The target is a TNase-like domain-containing protein from Terasakiella, represented here by a sequence that may be one domain of it: MLLAEKAEARDVLPGPIRAEVLQVIDGDTLDVRAQIWLGQYIQTRVRLSQIDTPELRGRCAAEMDRAQQAKNALTDIVKSRKIWLKNIHYGKYAGRVLAQLETDQGVDPVAFLIEKGLARPYDGKKRRSWCP

The site combines strand residues, including Ile42, Thr44, Ile88, Tyr90 and Val97, with loops bearing Leu13 to Gly15, Ile36 and Trp37, and a helical Asp11. The starting design is a 70-residue minibinder: SSNLMSPEEFKKFEEMKKQYKEWLKENGLDGVKDGEKLYKLFKQFLKEQGVELSYRIMIAMILIIEKILQ

Here is the predicted structure of the unmutated complex.
Amino acid sequence: MLLAEKAEARDVLPGPIRAEVLQVIDGDTLDVRAQIWLGQYIQTRVRLSQIDTPELRGRCAAEMDRAQQAKNALTDIVKSRKIWLKNIHYGKYAGRVLAQLETDQGVDPVAFLIEKGLARPYDGKKRRSWCP
Amino acid sequence: SSNLMSPEEFKKFEEMKKQYKEWLKENGLDGVKDGEKLYKLFKQFLKEQGVELSYRIMIAMILIIEKILQ
């Protein structure tokens, strides 16, 4: 399998950590609040690892339409708002923390989004166009 | 839930936040806003202090690092 990069063991934090979804931004990005202590939360923006989804403000109508579909799909998957964040790290996406997401039912949205053509595997290199 | 800090971890986390903020200012780095750079600087800070933190504290730090000076 392709690994575009490797992280030091100290650079990837396994979790899991409990969080609530505050807002789905697009098909691979969420605002969450993670619980660290009794009554203490950290609010942050998290990107789902190893996928790329179309941009809501993309280059063409097809990309923007598919971006809305990806956002809607992720919203449905995290409908309960309760999630676990796992394998938390910084990568090549400057200014944004990366993680894996799992629902209480053990659902990871990545496989579903890829299967529906709403996401592509992504290793941090140049994005493939979502436009015809 | 099972992944919450202990009281000792939470106290250490609060102390590390304070010490890291002070270290940034002392080194003229309190203008850095990029989360990835701030996280790398935090790891440098820990190395200089000779400190190892629990993964729960490290998770809390990585989640707040972009906003550490806000």

Its first helix lies against target Ile36 and Trp37, its second reaches target Asp11 and Tyr90, and its third lays aliphatic side chains across the strands. All structures are computed rather than measured, so every effect on binding drawn from them is a prediction.

For Y55E/I62L, the first trial, the predicted effect on binding is favorable. Binder Tyr55, in the third helix, rested against target Gly15, whereas glutamate hydrogen bonds to that residue's backbone and touches Pro14. Binder Leu62 keeps the isoleucine's contacts with target Leu13, Ile88, His89 and Tyr90, adding Val97 and a backbone hydrogen bond to Tyr90. Either substitution could account for the gain, and both enter the parent sequence, the best design so far, on which the next trial is built.

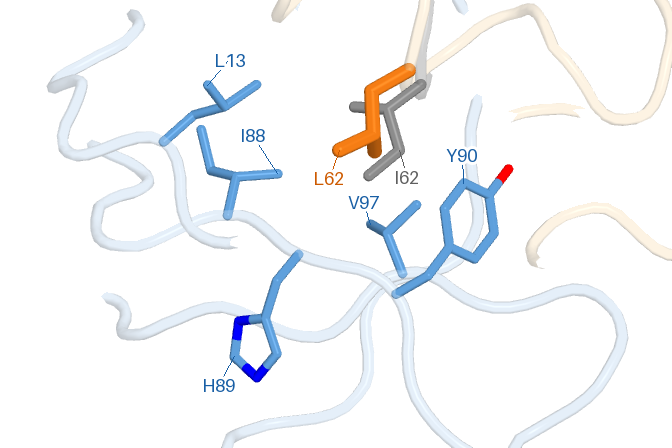
I62L is shown among target Leu13, Ile88, His89, Tyr90 and Val97, with the old side chain gray, the new one orange and the target's residues blue. Throughout, dashed lines are the polar contacts of just the one model drawn; the text follows the consensus of the predictions, so the two can differ.

Consider next P7V/E36Q/L63H. Relative to the parent sequence, predicted affinity is greatly lowered, and the binder cannot be placed with confidence. Binder Pro7 had touched target Trp37, binder Glu36 target Tyr90, and binder Leu63 target Ile42, Thr44 and Val97. A polar imidazole may suit that last, largely nonpolar patch poorly, although the three effects cannot be separated.

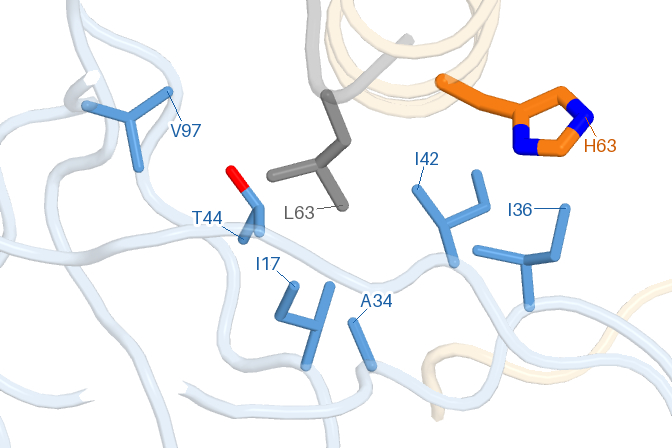
L63H is overlaid on the earlier pose near target Ile42, Thr44 and Val97.

The complex formed with the binder bearing E55T is expected to be much looser than with the parent sequence. Threonine still touches target Pro14 but lacks the hydrogen bond to the Gly15 backbone. Its short, branched side chain probably cannot reproduce the reach of glutamate along this loop.

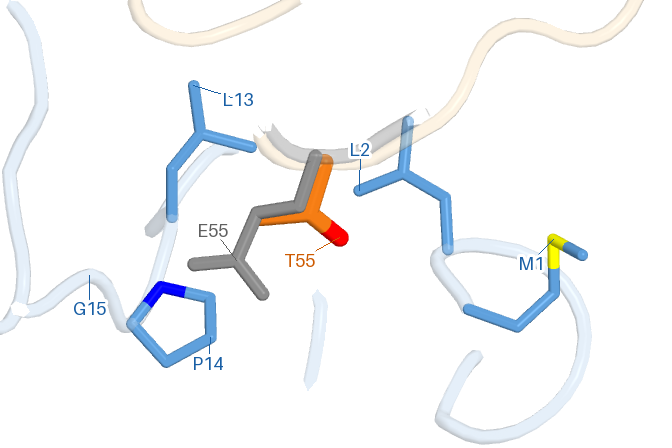
E55T is shown beside target Leu13, Pro14 and Gly15.

Assessed with E36K/A60K, the binder is predicted to fall far short of the parent sequence. No reliable arrangement of the complex emerges. Binder Glu36 had lain against target Tyr90, and the small Ala60 of the third helix against target Ile36, where a long, charged lysine may be hard to accommodate.

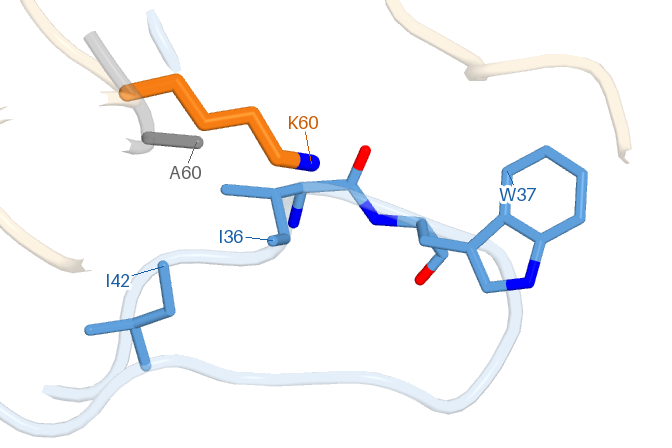
A60K is superimposed on the earlier pose beside target Ile36, Trp37 and Ile42.

Looking at E36K alone, the computed verdict on binding is neutral, and the parent sequence is retained. Lysine leans on target Tyr90 as glutamate did, while binder Leu62 loses its contact with target His89. Charge thus seems to matter little at position 36, which points to A60K as the likely source of the preceding loss.

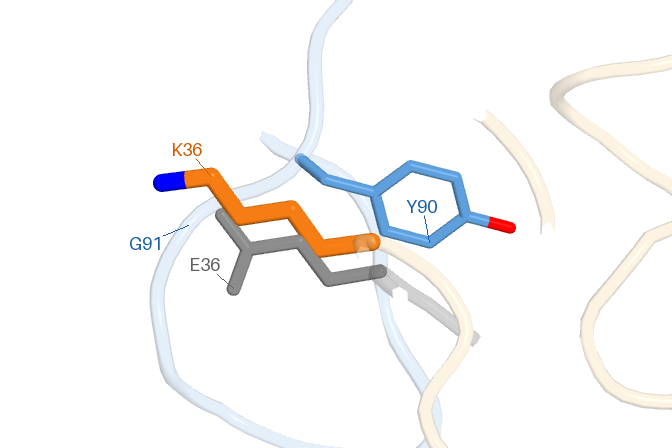
E36K appears next to target Tyr90 and Gly91.

Take L62E/L63K, for which modelled affinity drops sharply below that of the parent sequence. The variant has no dependable pose. The two binder leucines had covered target Leu13, Ile42, Ile88 and Val97, among others, and burying charges on this surface would presumably cost hydration with little compensation.

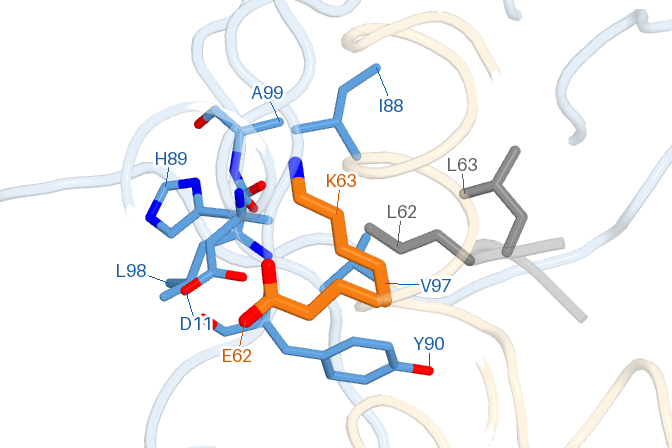
L62E/L63K is laid onto the earlier pose near target Ile88, His89, Tyr90 and Val97.

With E55L, the predicted complex is far looser than that of the parent sequence. The binder's placement is uncertain, so new contacts cannot be described. A leucine side chain cannot hydrogen bond, however, and the result fits a need for the polar link to target Gly15.

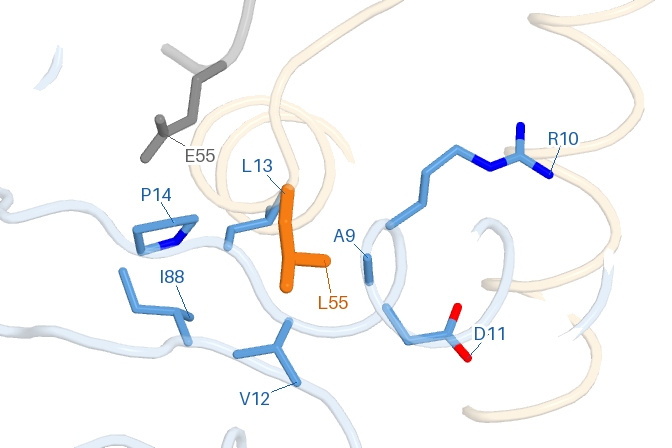
E55L is overlaid on the earlier pose alongside target Asp11, Val12, Leu13 and Pro14.

On assessment of L4K/K43Q/E66D, the binder is predicted to perform like the parent sequence, which stays in place. Binder residue 4 exchanges packing on target Gln35, Ile36 and Trp37 for a hydrogen bond between its backbone and that of target Leu38. Binder Gln43 replaces the salt bridge to target Asp11 with a hydrogen bond, and the shorter Asp66 gives up a hydrogen bond to the backbone of target Gly95. Binder Glu9 and Phe13 meanwhile gain contact with target Trp37, so gains may offset losses.

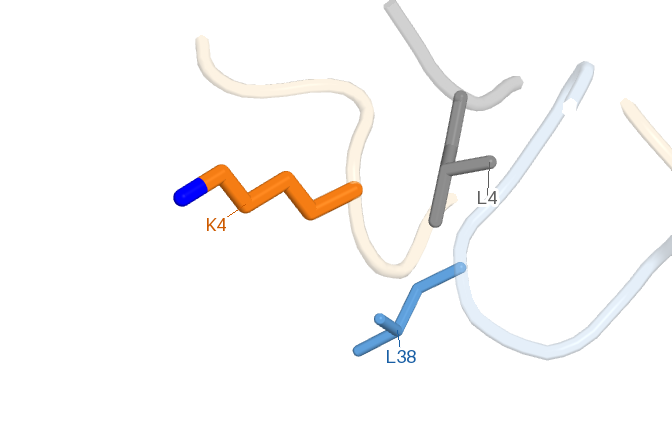
L4K is shown by target Leu38, with the old binder laid onto the new pose.

For L4G/E55L, the predicted effect on binding is strongly unfavorable. Binder Gly4 forfeits the packing on target Gln35 to Trp37, and Leu55 lies against target Asp11 and Leu13 without bonding to Gly15. The binder shifts, and its Met5 separates from target Ile36. Since E55L is damaging alone, the glycine need not be responsible.

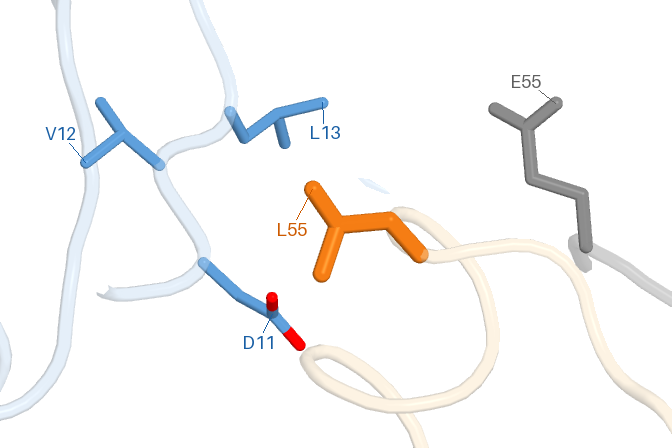
E55L is shown near target Asp11, Val12 and Leu13, with the old binder superimposed on the new pose.

Consider E36Y. Predicted affinity is raised relative to the parent sequence, and the substitution is carried forward. Where glutamate touched only target Tyr90, this second-helix tyrosine also meets Lys92, and its ring plausibly offers a broader surface to both the aromatic neighbour and the lysine's methylenes. Elsewhere, binder Lys40 gains a salt bridge with target Asp11, while binder Glu66 loses its hydrogen bond to target Gly95.

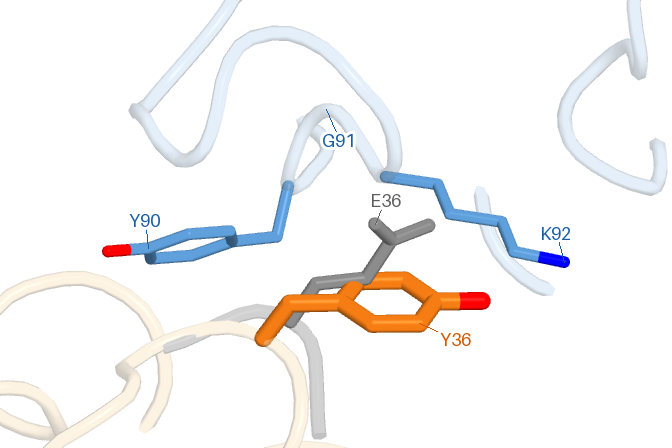
E36Y is drawn with target Tyr90, Gly91 and Lys92.

The complex bearing L4A/A60E/L62F is computed to be much looser than that of the new parent sequence. Its geometry cannot be assigned reliably. Binder Leu4 had touched target Gln35 and Trp37, Ala60 target Ile36, and Leu62 target Ile88 to Tyr90 and Val97. A charge at position 60 is again suspect, but crowding by phenylalanine or lost packing at position 4 could contribute.

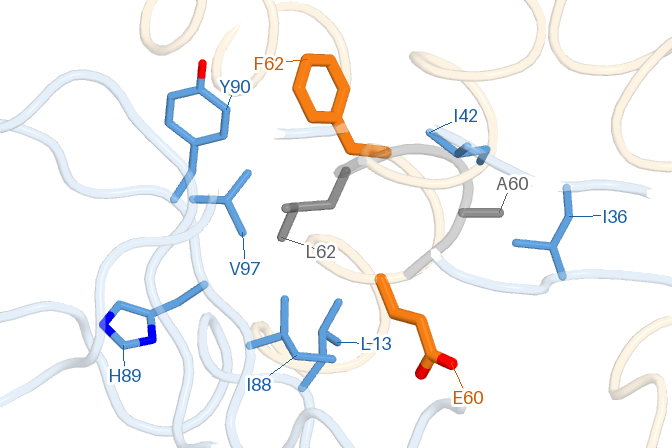
L62F and A60E are laid onto the earlier pose among target Ile36, Ile42, Ile88, Tyr90 and Val97.

Assessed again with E55L, now alongside Tyr36, the binder is predicted to underperform the parent sequence by a wide margin. Leucine touches target Pro14 in place of the glutamate's Leu13 contact and Gly15 hydrogen bond, and the salt bridge from binder Lys40 disappears. Nonpolar contact with this loop appears to be no substitute for the polar one.

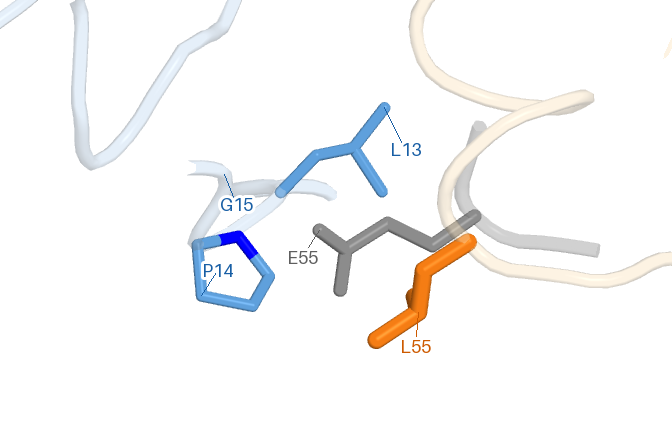
E55L is pictured with target Leu13, Pro14 and Gly15.

Looking at Y36E/E55D/L63F, the modelled verdict on binding is strongly unfavorable. Binder Phe63 adds target Ala34, Thr44 and Ile88 to the leucine's Ile42 and Val97. Binder Glu36, however, only grazes target Tyr90 to Lys92, and Asp55 lacks the bond to target Gly15. Aspartate may be too short despite keeping the charge, though no substitution is isolated and the wider contact of phenylalanine cannot be judged separately.

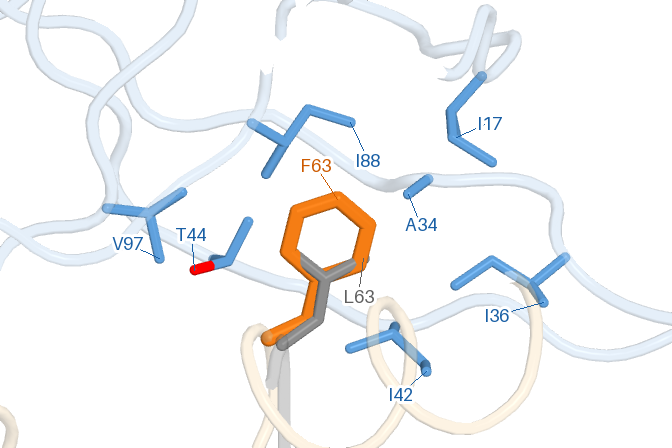
L63F is shown among target Ala34, Ile42, Thr44, Ile88 and Val97.

Take S6Y/Y39W/I57V, which raises predicted affinity above that of the parent sequence. Three binder positions with little or no steady contact now engage the target: loop residue Tyr6 meets target Gln40, Trp39 in the second helix meets target Tyr90, and Val57 in the third meets target Trp37. Binder Glu9 and Phe13 also settle against Trp37, the former with a hydrogen bond, as binder Leu4 withdraws. Fuller coverage of the two target aromatics may explain the gain, and all three substitutions are kept without individual credit.

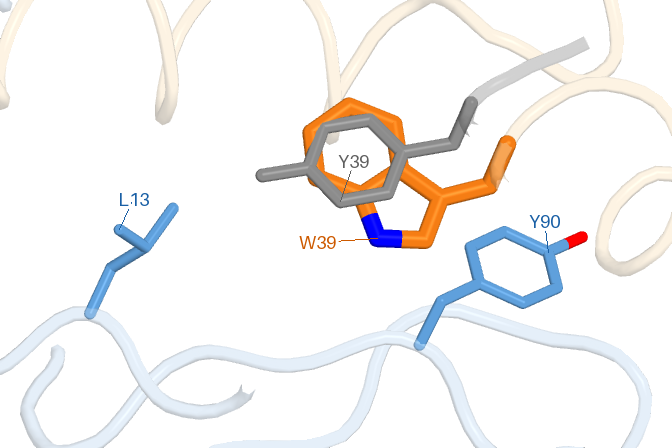
Y39W appears beside target Leu13 and Tyr90.

With E52L/L53K, the complex is expected to be far looser than with the parent sequence. No trustworthy pose results, and because neither binder loop residue had steadily touched the target, the contacts do not explain the loss. The loop may help position the third helix.

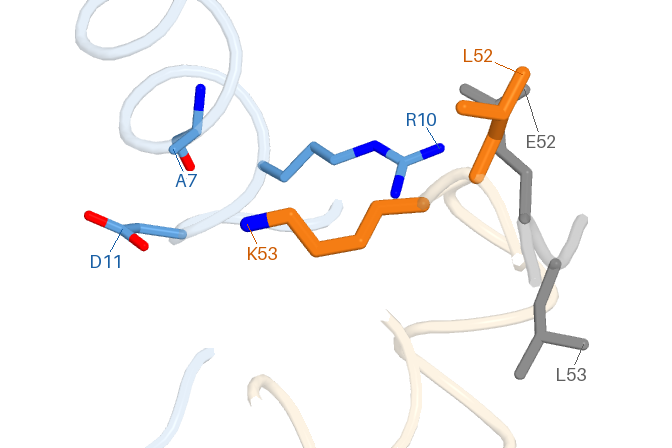
E52L/L53K is overlaid on the earlier pose near target Ala7, Arg10 and Asp11.

On assessment of F10I/I59Q, predicted binding falls far below that of the parent sequence. Binder Ile10 retains target Trp37 but loses Gln40. Binder Gln59 retains target Leu13 and Ile17, loses Ile88 and hydrogen bonds to the Gly15 backbone. The binder moves, and its Glu9 leaves target Trp37. The new bond may not repay placing an amide among aliphatic residues, though removing the ring at position 10 could matter as much.

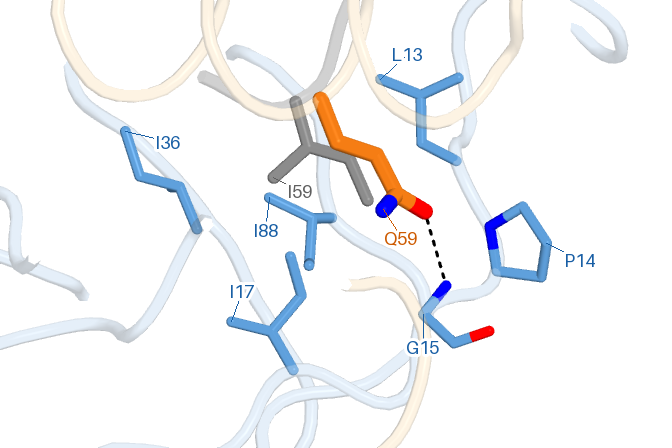
I59Q is drawn with target Leu13, Gly15, Ile17 and Ile88.

For E9A, the computed verdict on binding is unfavorable. Binder Glu9, in the first helix, both lay against target Trp37 and hydrogen bonded to it, whereas alanine scarcely reaches it. Binder Val57 also loses contact with that tryptophan. A carboxylate can accept a hydrogen bond from the indole nitrogen, which may explain the preference for glutamate.

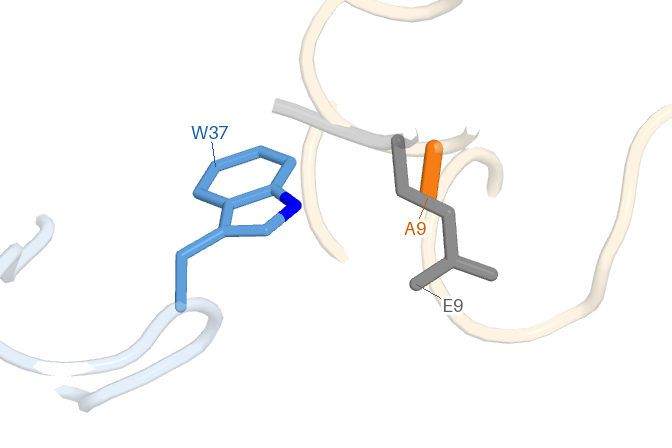
E9A is shown next to target Trp37.

The best design overall carries S6Y/E36Y/Y39W/Y55E/I57V/I62L and is predicted to bind far better than the starting design, with a confidently modelled interface. Its sequence is: SSNLMYPEEFKKFEEMKKQYKEWLKENGLDGVKDGYKLWKLFKQFLKEQGVELSERVMIAMLLIIEKILQ

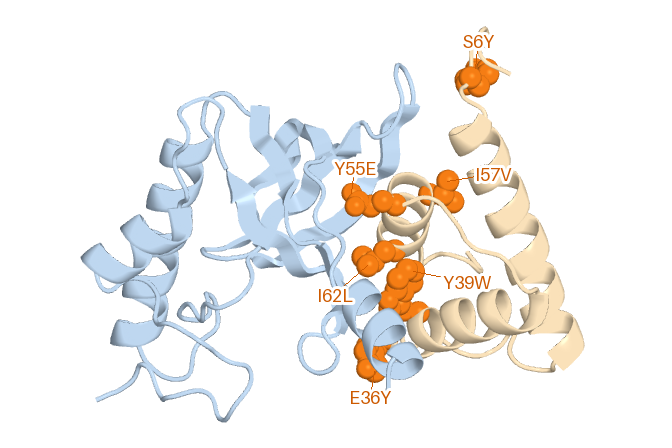
The whole final complex is shown with the target pale blue, the binder pale orange and the side chains that differ from the start as orange spheres.

Against this target, the predictions favor a nonpolar third helix, with binder Ile59, Leu62 and Leu63 covering target Leu13, Ile17, Ile42, Ile88 and Val97, and a small residue at position 60. They favor glutamate at binder position 55, within hydrogen-bonding reach of the target's Gly15 backbone. On either side, they favor enclosing an aromatic residue: binder Tyr36 and Trp39 around target Tyr90, and binder Glu9, Phe10, Phe13 and Val57 around target Trp37, with binder Tyr6 on nearby Gln40. Binder positions 4, 43 and 66 appear more tolerant. The predictions argue against threonine or leucine at 55 and alanine at 9. From combined substitutions only, they also caution against charged or polar side chains at 59, 60, 62 and 63, and against disturbing the loop that leads into the third helix.